# A nanobody against a Dyella DsbC/G N-terminal domain protein

The binder covers a target surface built around a short strand, with helices on either side and acidic loop residues toward one edge. The target is a disulphide bond isomerase DsbC/G N-terminal domain-containing protein from Dyella, and the sequence may be one domain of it. The binder is a 114-residue nanobody that makes contact through both its CDR loops and its framework.

Target sequence: MRRRNTMLHALTLFLAFSGAAAAASPTPCDGVDRHLTDSQKAQWAAPIAKQFGVAKVDVLQSFAYGHWRIVYAATHETDEVFLFYAGDPTTSRYVTLWGGAAMEDEEAEIRAWALKDAPGIPERLAACFAWHVSKHRDM

Starting binder: QVQLVESGGGLVQVGGSLRLSCVVSGSIPDNSFLGWYRQAPGKRREMVADIFSSFSILYAGSVKGRFTISRDNAKKTSYLQMNNVKPEDTGVYYCRLLQDDEYWGQGTQVTVSS

Here is the predicted structure of the unmutated complex.
């Protein structure tokens, strides 16, 4: 009679349920490029400060889709501001801006505003902006 | 050729009110910013207020709650209503139109006296 290693213990069997790290839920900002490098911050600060008419700007966030870009900036003289560009901030001027607070129930109104005051803005970028400022400003 | 002419400046007592007007010689473009800036002696020109639309308005922190900017494109005019003025509001106030190019007025003096 041969001894079989029957310590198959089913135990080891399913314990490698690698819990898939739950993917982040889809958001209106999916597909919007949120990358912002120190090089971009350095390149955009002076042109934006000149366009806006303040001494200094710190670039804090960027939201890009298509050829459009929204830049979030500290002006040190006003509330922090979202500047809407239909192009590169170094070679074009912002077409509209948003400053101040947004309430959670204003998302639809803010999206409608962006589509109206930034004509030609991609719907995805307008939706991302409205969602961001009303619900997720620090993302 | 666009020209901007400010008016309504002058002497005002602390806590008083003053209304500045800026008349634009041409039509005001729909997609433009109308702003007010000020410069005190020995200081750089600073933003006071800027308006694109009724939902796109920005104020300097030092004037928020006391000053109101508005625009009337039919009258080709930007207004700055200054309430509860303080000595630090003294300076030359300039109107700005920003579109593709930037246009400035000649300025109007505001002096806040005690």
């Amino acid at each position: 009679m041969r001894r079989r290693n029957t310590m198959l213990h089913a135990l080891t069997l399913f314990l490698a349920f690698s819990g898939a790290a739950a993917a982040a839920s889809p958001t209106p900002c999916d597909g919007v490029d949120r990358h912002l490098t120190d090089s971009q911050k350095a390149q955009w600060a002076a042109p934006i400060a000149k366009q806006f008419g303040v001494a200094k700007v710190d670039v804090l966030q960027s939201f890009a889709y298509g050829h459009w870009r929204i830049v979030y900036a500290a002006t040190h003289e006003t509330d922090e501001v979202f500047l809407f560009y239909a192009g590169d901030p170094t070679t074009s001027r912002y077409v509209t801006l948003w400053g101040g607070a947004a309430m959670e129930d204003e998302e639809a109104e803010i999206r409608a505003w962006a589509l109206k005051d930034a004509p030609g803005i991609p719907e995805r970028l307008a939706a991302c902006f409205a969602w961001h400022v009303s619900k997720h400003r620090d993302m | 050729q666009v020209q901007l002419v400010e008016s309504g400046g002058g002497l005002v007592q602390v806590g008083g009110s003053l209304r500045l007007s800026c008349v634009v010689s041409g039509s005001i473009p729909d997609n433009s910013f109308l702003g007010w800036y000020r410069q005190a002696p020995g200081k750089r020109r600073e933003m006071v207020a800027d308006i694109f639309s009724s939902f796109s308005i920005l104020y300097a922190g030092s004037v928020k709650g006391r000053f109101t900017i508005s625009r009337d494109n039919a009258k080709k005019t930007s207004y700055l209503q200054m309430n509860n003025v303080k000595p630090e509001d003294t300076g030359v106030y300039y109107c700005r139109l920003l579109q593709d190019d930037e246009y400035w007025g000649q300025g109007t003096q505001v002096t806040v006296s005690s």

All structures and binding outcomes here are computed, and none is measured. Residues are numbered sequentially along each chain, without an antibody numbering scheme. Substitutions are always in the binder, and each mutant is built on and compared with the working design, the best one up to that point.

## The central strand and the helix beside it

The first mutant combines F33S in CDR1 with L58F in CDR2. Binder F33 lies along the target from Y94 to L97, and binder L58 rests against target F52, T78 and V81. The predicted effect is a large impairment of binding. The model cannot place this mutant reliably, so either lost aromatic surface at 33 or added bulk at 58 could be responsible.

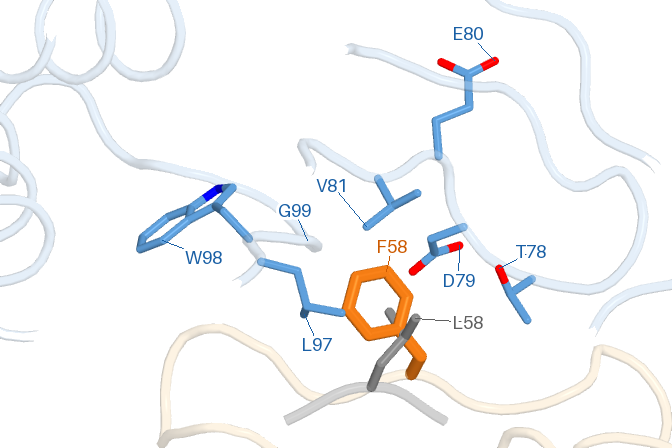
L58F near target T78, V81 and L97, with the old side chain in gray, the new one in orange and target residues in blue. Here and below, any dashes link polar atoms that lie close in one sampled model; the text counts only contacts that most of the models share.

S53H replaces a CDR2 serine that hydrogen-bonds to D117 on a target helix. In the prediction, it looks like a far worse binder than the working design. No dependable bound arrangement emerges, but a histidine ring is plausibly a poor substitute for a small hydroxyl beside this carboxylate.

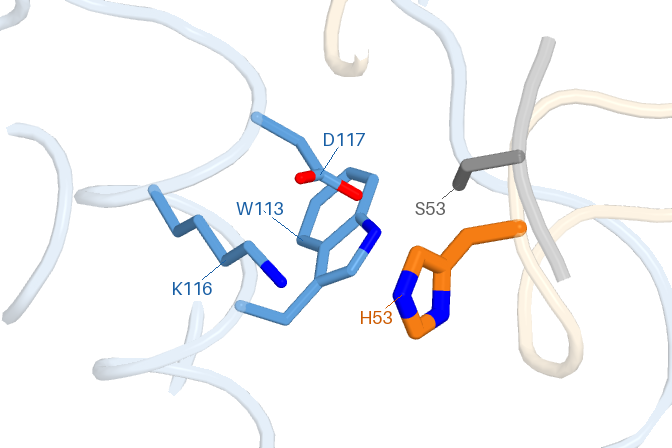
S53H beside target W113, K116 and D117.

F33Y adds a hydroxyl to the ring lying along the target strand, while F55I replaces the CDR2 ring that touches target W113. Together they are predicted to hurt binding badly. The placement is again uncertain, and the effects of the two substitutions cannot be separated.

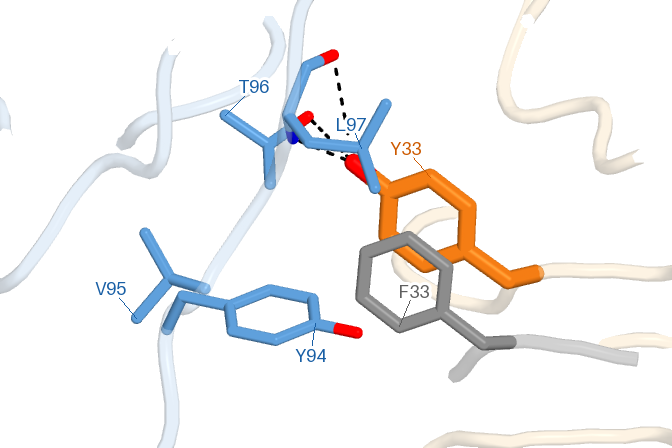
F33Y beside target Y94, V95, T96 and L97.

S53G removes the side chain that bonds to target D117. Against the working design, it ranks far lower for predicted binding, and its position on the target is unresolved. Since both a larger and a smaller residue fare poorly, the serine's hydrogen bond probably matters, though glycine may also loosen the loop.

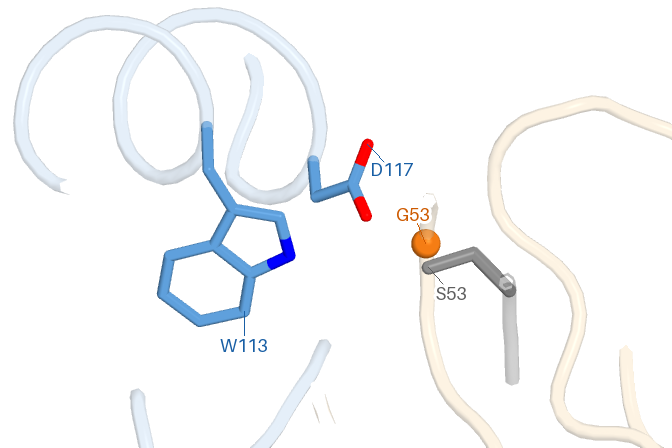
S53G near target W113 and D117.

F52K changes the CDR2 phenylalanine that sits against target V95, T96 and D117. This mutant is predicted to bind far more readily, and it becomes the working design. The lysine keeps contact with T96 and hydrogen-bonds to the backbone of V95 and D117, while binder S56 gains a hydrogen bond to target T96. The site appears to offer backbone carbonyls that an amine can satisfy and a phenyl ring cannot.

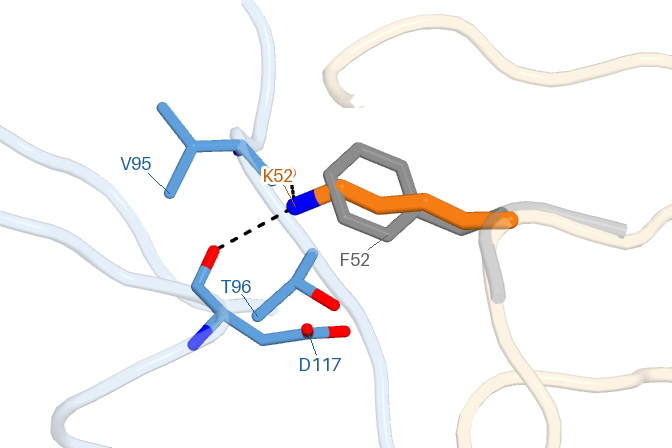
F52K among target V95, T96 and D117.

## The flanks of the strand

The next mutant pairs L58V with L98F. Binder L58 contacts target F52, T78 and V81, and binder L98, in CDR3, leans on target R93. The model indicates a probable improvement, and both substitutions are carried forward. The valine keeps target F52 and T78 but trades V81 for L97, and the phenylalanine spreads across target Q51, R93 and Y94. A better fit at either site could explain the gain.

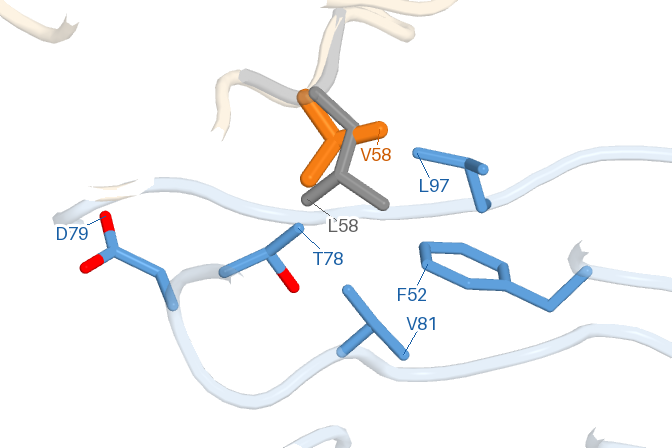
L58V among target F52, T78, V81 and L97.

F33Y is now paired with F55W. In the working design, binder F33 touches target Y94, T96 and L97, and binder F55 touches target W98, E109 and W113. As modelled, the pair looks like a worse binder. The tyrosine adds contact with target R93 and a hydrogen bond to the L97 backbone, and the tryptophan keeps the same neighbours, so the contacts do not explain the decline. Both mutants containing F33Y do poorly, but each also changes position 55.

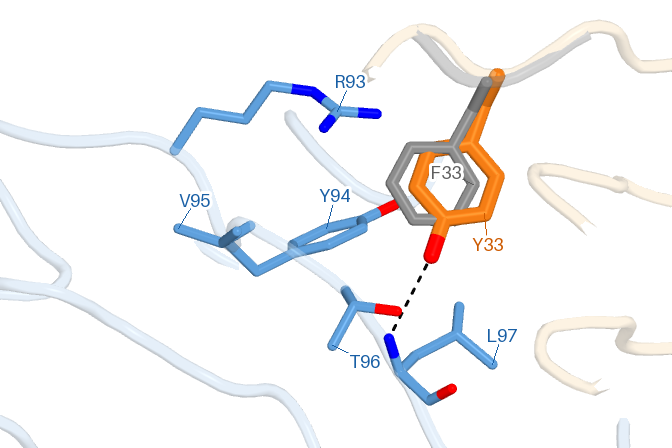
F33Y along the target from R93 to L97.

F98R replaces the CDR3 ring covering target Q51, R93 and Y94. It is predicted neither to help nor to hurt binding, and the phenylalanine stays. The arginine still lies against R93 and Y94 and hydrogen-bonds to the Y94 backbone, but it loses Q51 and puts a positive charge near R93. These effects may roughly cancel.

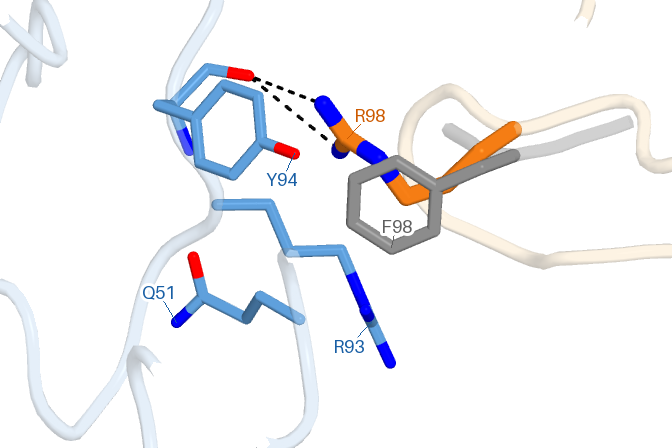
F98R near target Q51, R93 and Y94.

R96I removes a CDR3 arginine that hydrogen-bonds to the backbone of target Q51. It ranks far below the working design in predicted binding. The isoleucine makes no lasting contact with the target, probably because it has neither the reach nor the donor groups to engage that helix.

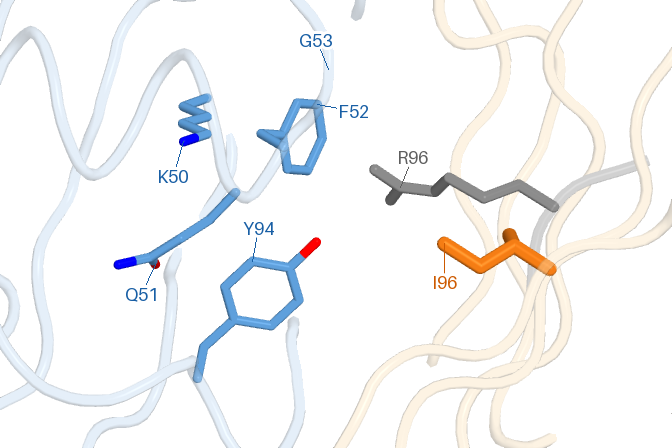
R96I near target K50, Q51, F52 and Y94.

N31R and F98I come together. Binder N31, in CDR1, only grazes target V95, while binder F98 covers target Q51, R93 and Y94. The mutant is expected to bind about as readily as the working design, which is retained. The new arginine remains marginal, and the isoleucine touches only R93. Binder K52 also loses its bond to the target V95 backbone, and binder R96 ends up near the like charge of target R93. The contacts would suggest a cost, but the result implies that an aromatic ring at 98 is not essential.

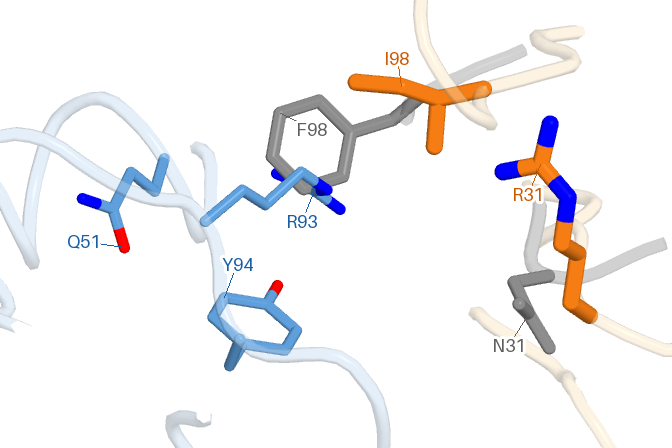
F98I and N31R, with target Q51, R93 and Y94.

## CDR2 and the tryptophan patch

F55R changes the ring that rests against target W98, E109 and W113. The prediction is a probable improvement in binding, and the substitution joins the working design. The arginine stays against both tryptophans and forms a salt bridge with target E106. It likely suits this aromatic patch with an acidic rim because it offers both a flat surface and a positive charge, a combination that phenylalanine, isoleucine and tryptophan lack.

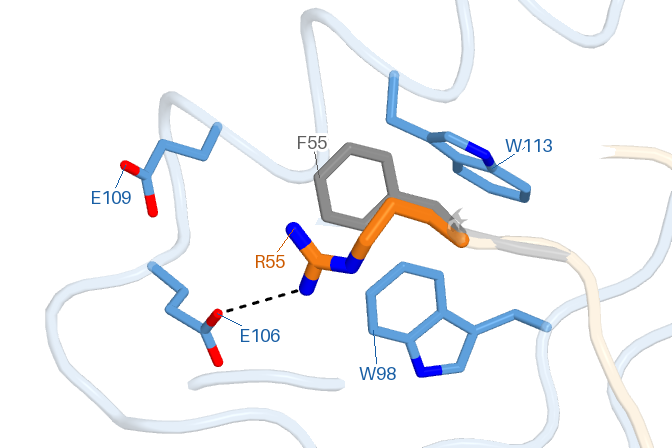
F55R among target W98, E106, E109 and W113.

I57T alters a CDR2 residue that only brushes target L97 and G99. By prediction, this looks like a worse binder than the working design. The threonine is just as peripheral, but binder K52 loses its close contact with target V95. The isoleucine may help hold the loop in shape, although the direct contacts say little.

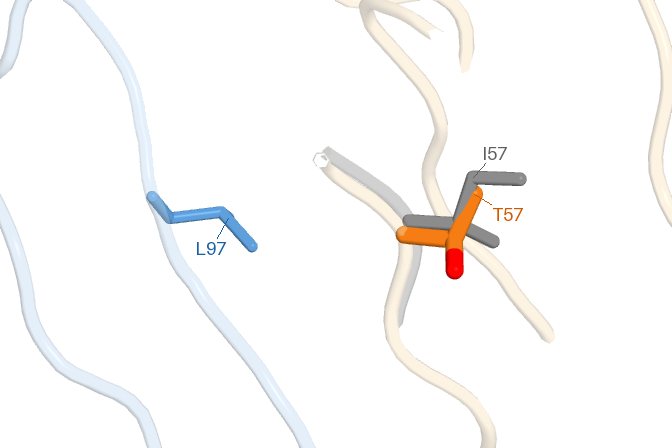
I57T near target L97.

## The strand and the residues around target R93

F33I and F98G shrink two aromatic side chains, the first lying on target Y94, T96 and L97 and the second on target Q51, R93 and Y94. The combination is computed to hurt binding severely. The isoleucine keeps only Y94, and the glycine has no persistent contact. Binder M47, S53 and S56 gain contacts with target T78, W113 and L97, respectively, but these apparently cannot make up for the lost surface. Neither substitution can be blamed alone.

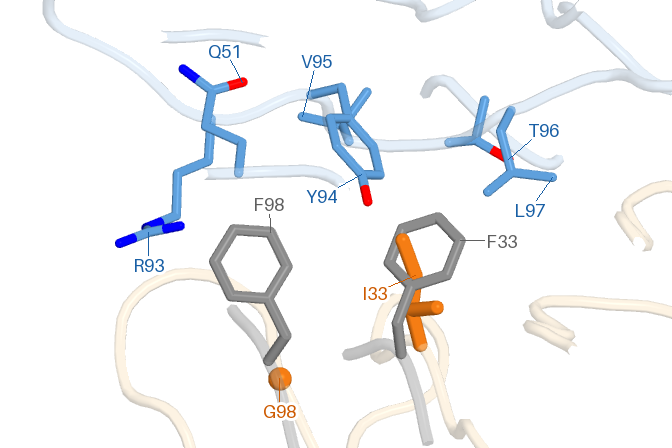
F33I and F98G, with target Q51 and the stretch from R93 to L97.

Q99E changes a CDR3 residue whose backbone hydrogen-bonds to target R93. It ranks about level with the working design for predicted binding and is not kept. The glutamate barely reaches R93, with no salt bridge and without the backbone bond. A nearby opposite charge evidently does not guarantee an ion pair.

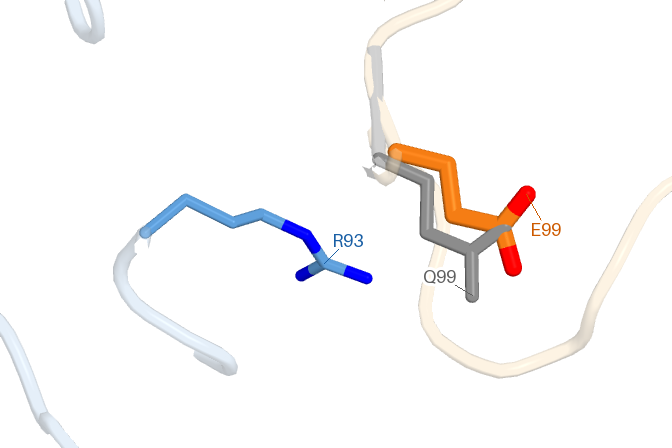
Q99E beside target R93.

Q99D puts a shorter acid in place of the same glutamine, whose backbone bonds to target R93. This mutant is also expected to bind about as readily as the working design, so the glutamine stays. The aspartate likewise has only a glancing contact with R93, suggesting that the backbone bond contributes little or that weak charge attraction offsets its loss.

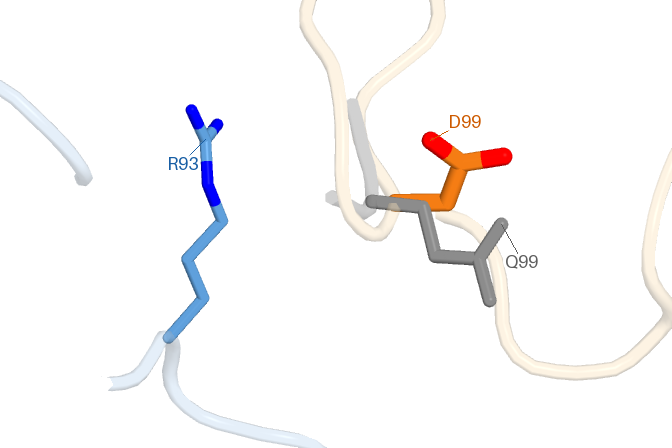
Q99D beside target R93.

R96I returns on the working design that now carries F55R, again removing the arginine bonded to the target Q51 backbone. The computed result is a probable impairment, clear though smaller than before. The isoleucine only skims target R93. Binder K52, F98 and Q99 lose contacts with target V95, Q51 and R93, respectively, while binder N31 picks up target P119 and binder R44 picks up target G53 and V54. This shift suggests that the arginine helps set how the whole nanobody sits.

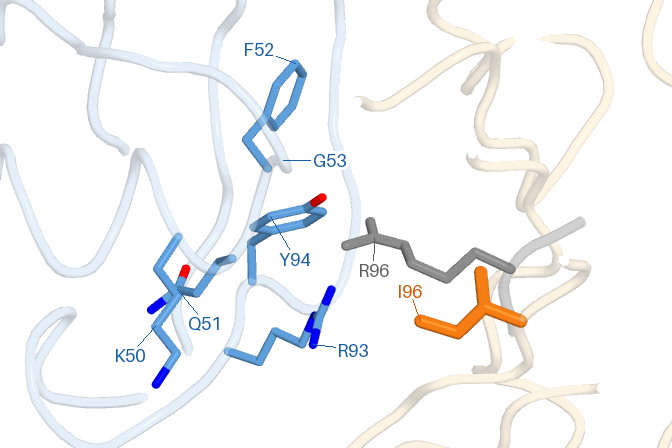
R96I near target Q51, F52, R93 and Y94.

## Between the strand and target D117

S56E replaces a CDR2 serine that hydrogen-bonds to target T96 and the L97 backbone. The mutant looks like a far worse binder in the prediction. The glutamate bonds to target T96 and W113 and lies against L97 and W113, but it brings a negative charge close to D117. Binder S53 loses its bond to D117, binder K52 its close contact with target V95, and binder R55 its contact with target W98. New links from binder K52 to target T96 and from binder R55 to target E109 do not appear to compensate. Charge repulsion and crowding are the likely causes.

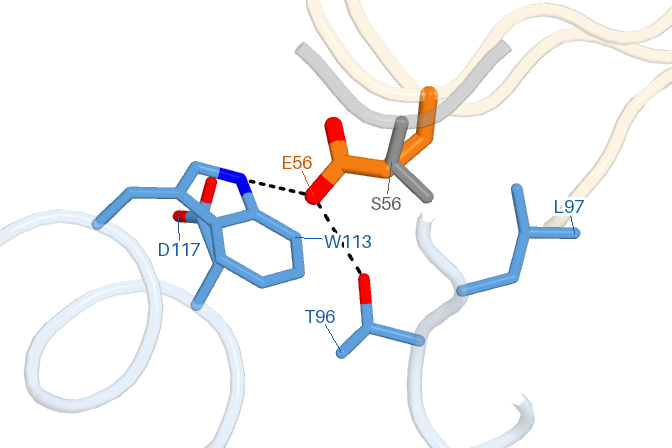
S56E among target T96, L97, W113 and D117.

## The assembled interface

The best design overall carries F52K, F55R, L58V and L98F. It is predicted to bind far better than the starting nanobody, and its interface is modelled with confidence.

Final binder: QVQLVESGGGLVQVGGSLRLSCVVSGSIPDNSFLGWYRQAPGKRREMVADIKSSRSIVYAGSVKGRFTISRDNAKKTSYLQMNNVKPEDTGVYYCRLFQDDEYWGQGTQVTVSS

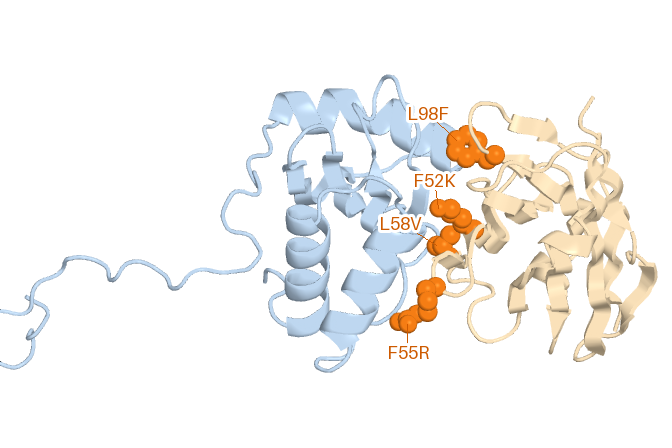
The final complex, with the target in pale blue, the binder in pale orange and side chains that differ from the start as orange spheres.

## What this target wants from a binder

The predictions favor a polar, positively charged CDR2. Binder position 52 does best with lysine, which donates hydrogen bonds to the backbone of target V95 and D117. Position 55 does best with arginine, which lies against target W98 and W113 and pairs with E106. Small hydroxyl side chains are favored at binder 53, facing target D117, and at binder 56, facing target T96 and L97. In CDR3, the predictions favor arginine at 96 to reach the target Q51 backbone.

Among the hydrophobic positions, the modelled preference is to keep binder F33 on the target strand, I57 in the loop and a compact aliphatic residue at 58, although 33 and 58 are never changed alone. Binder 98 appears to accept several sizeable side chains, and acids at 99 bring no predicted gain. Binder framework residues Y37, R44, M47, G61 and K64 engage the target around F52 to A55 and E77 to D79, including salt bridges from R44 to E77 and from K64 to D79, but their importance is untested.

The predictions argue against placing an acid near target D117, replacing binder S53 with histidine or glycine, exchanging binder R96 for a short hydrophobic residue, or shrinking binder 33 and 98 together.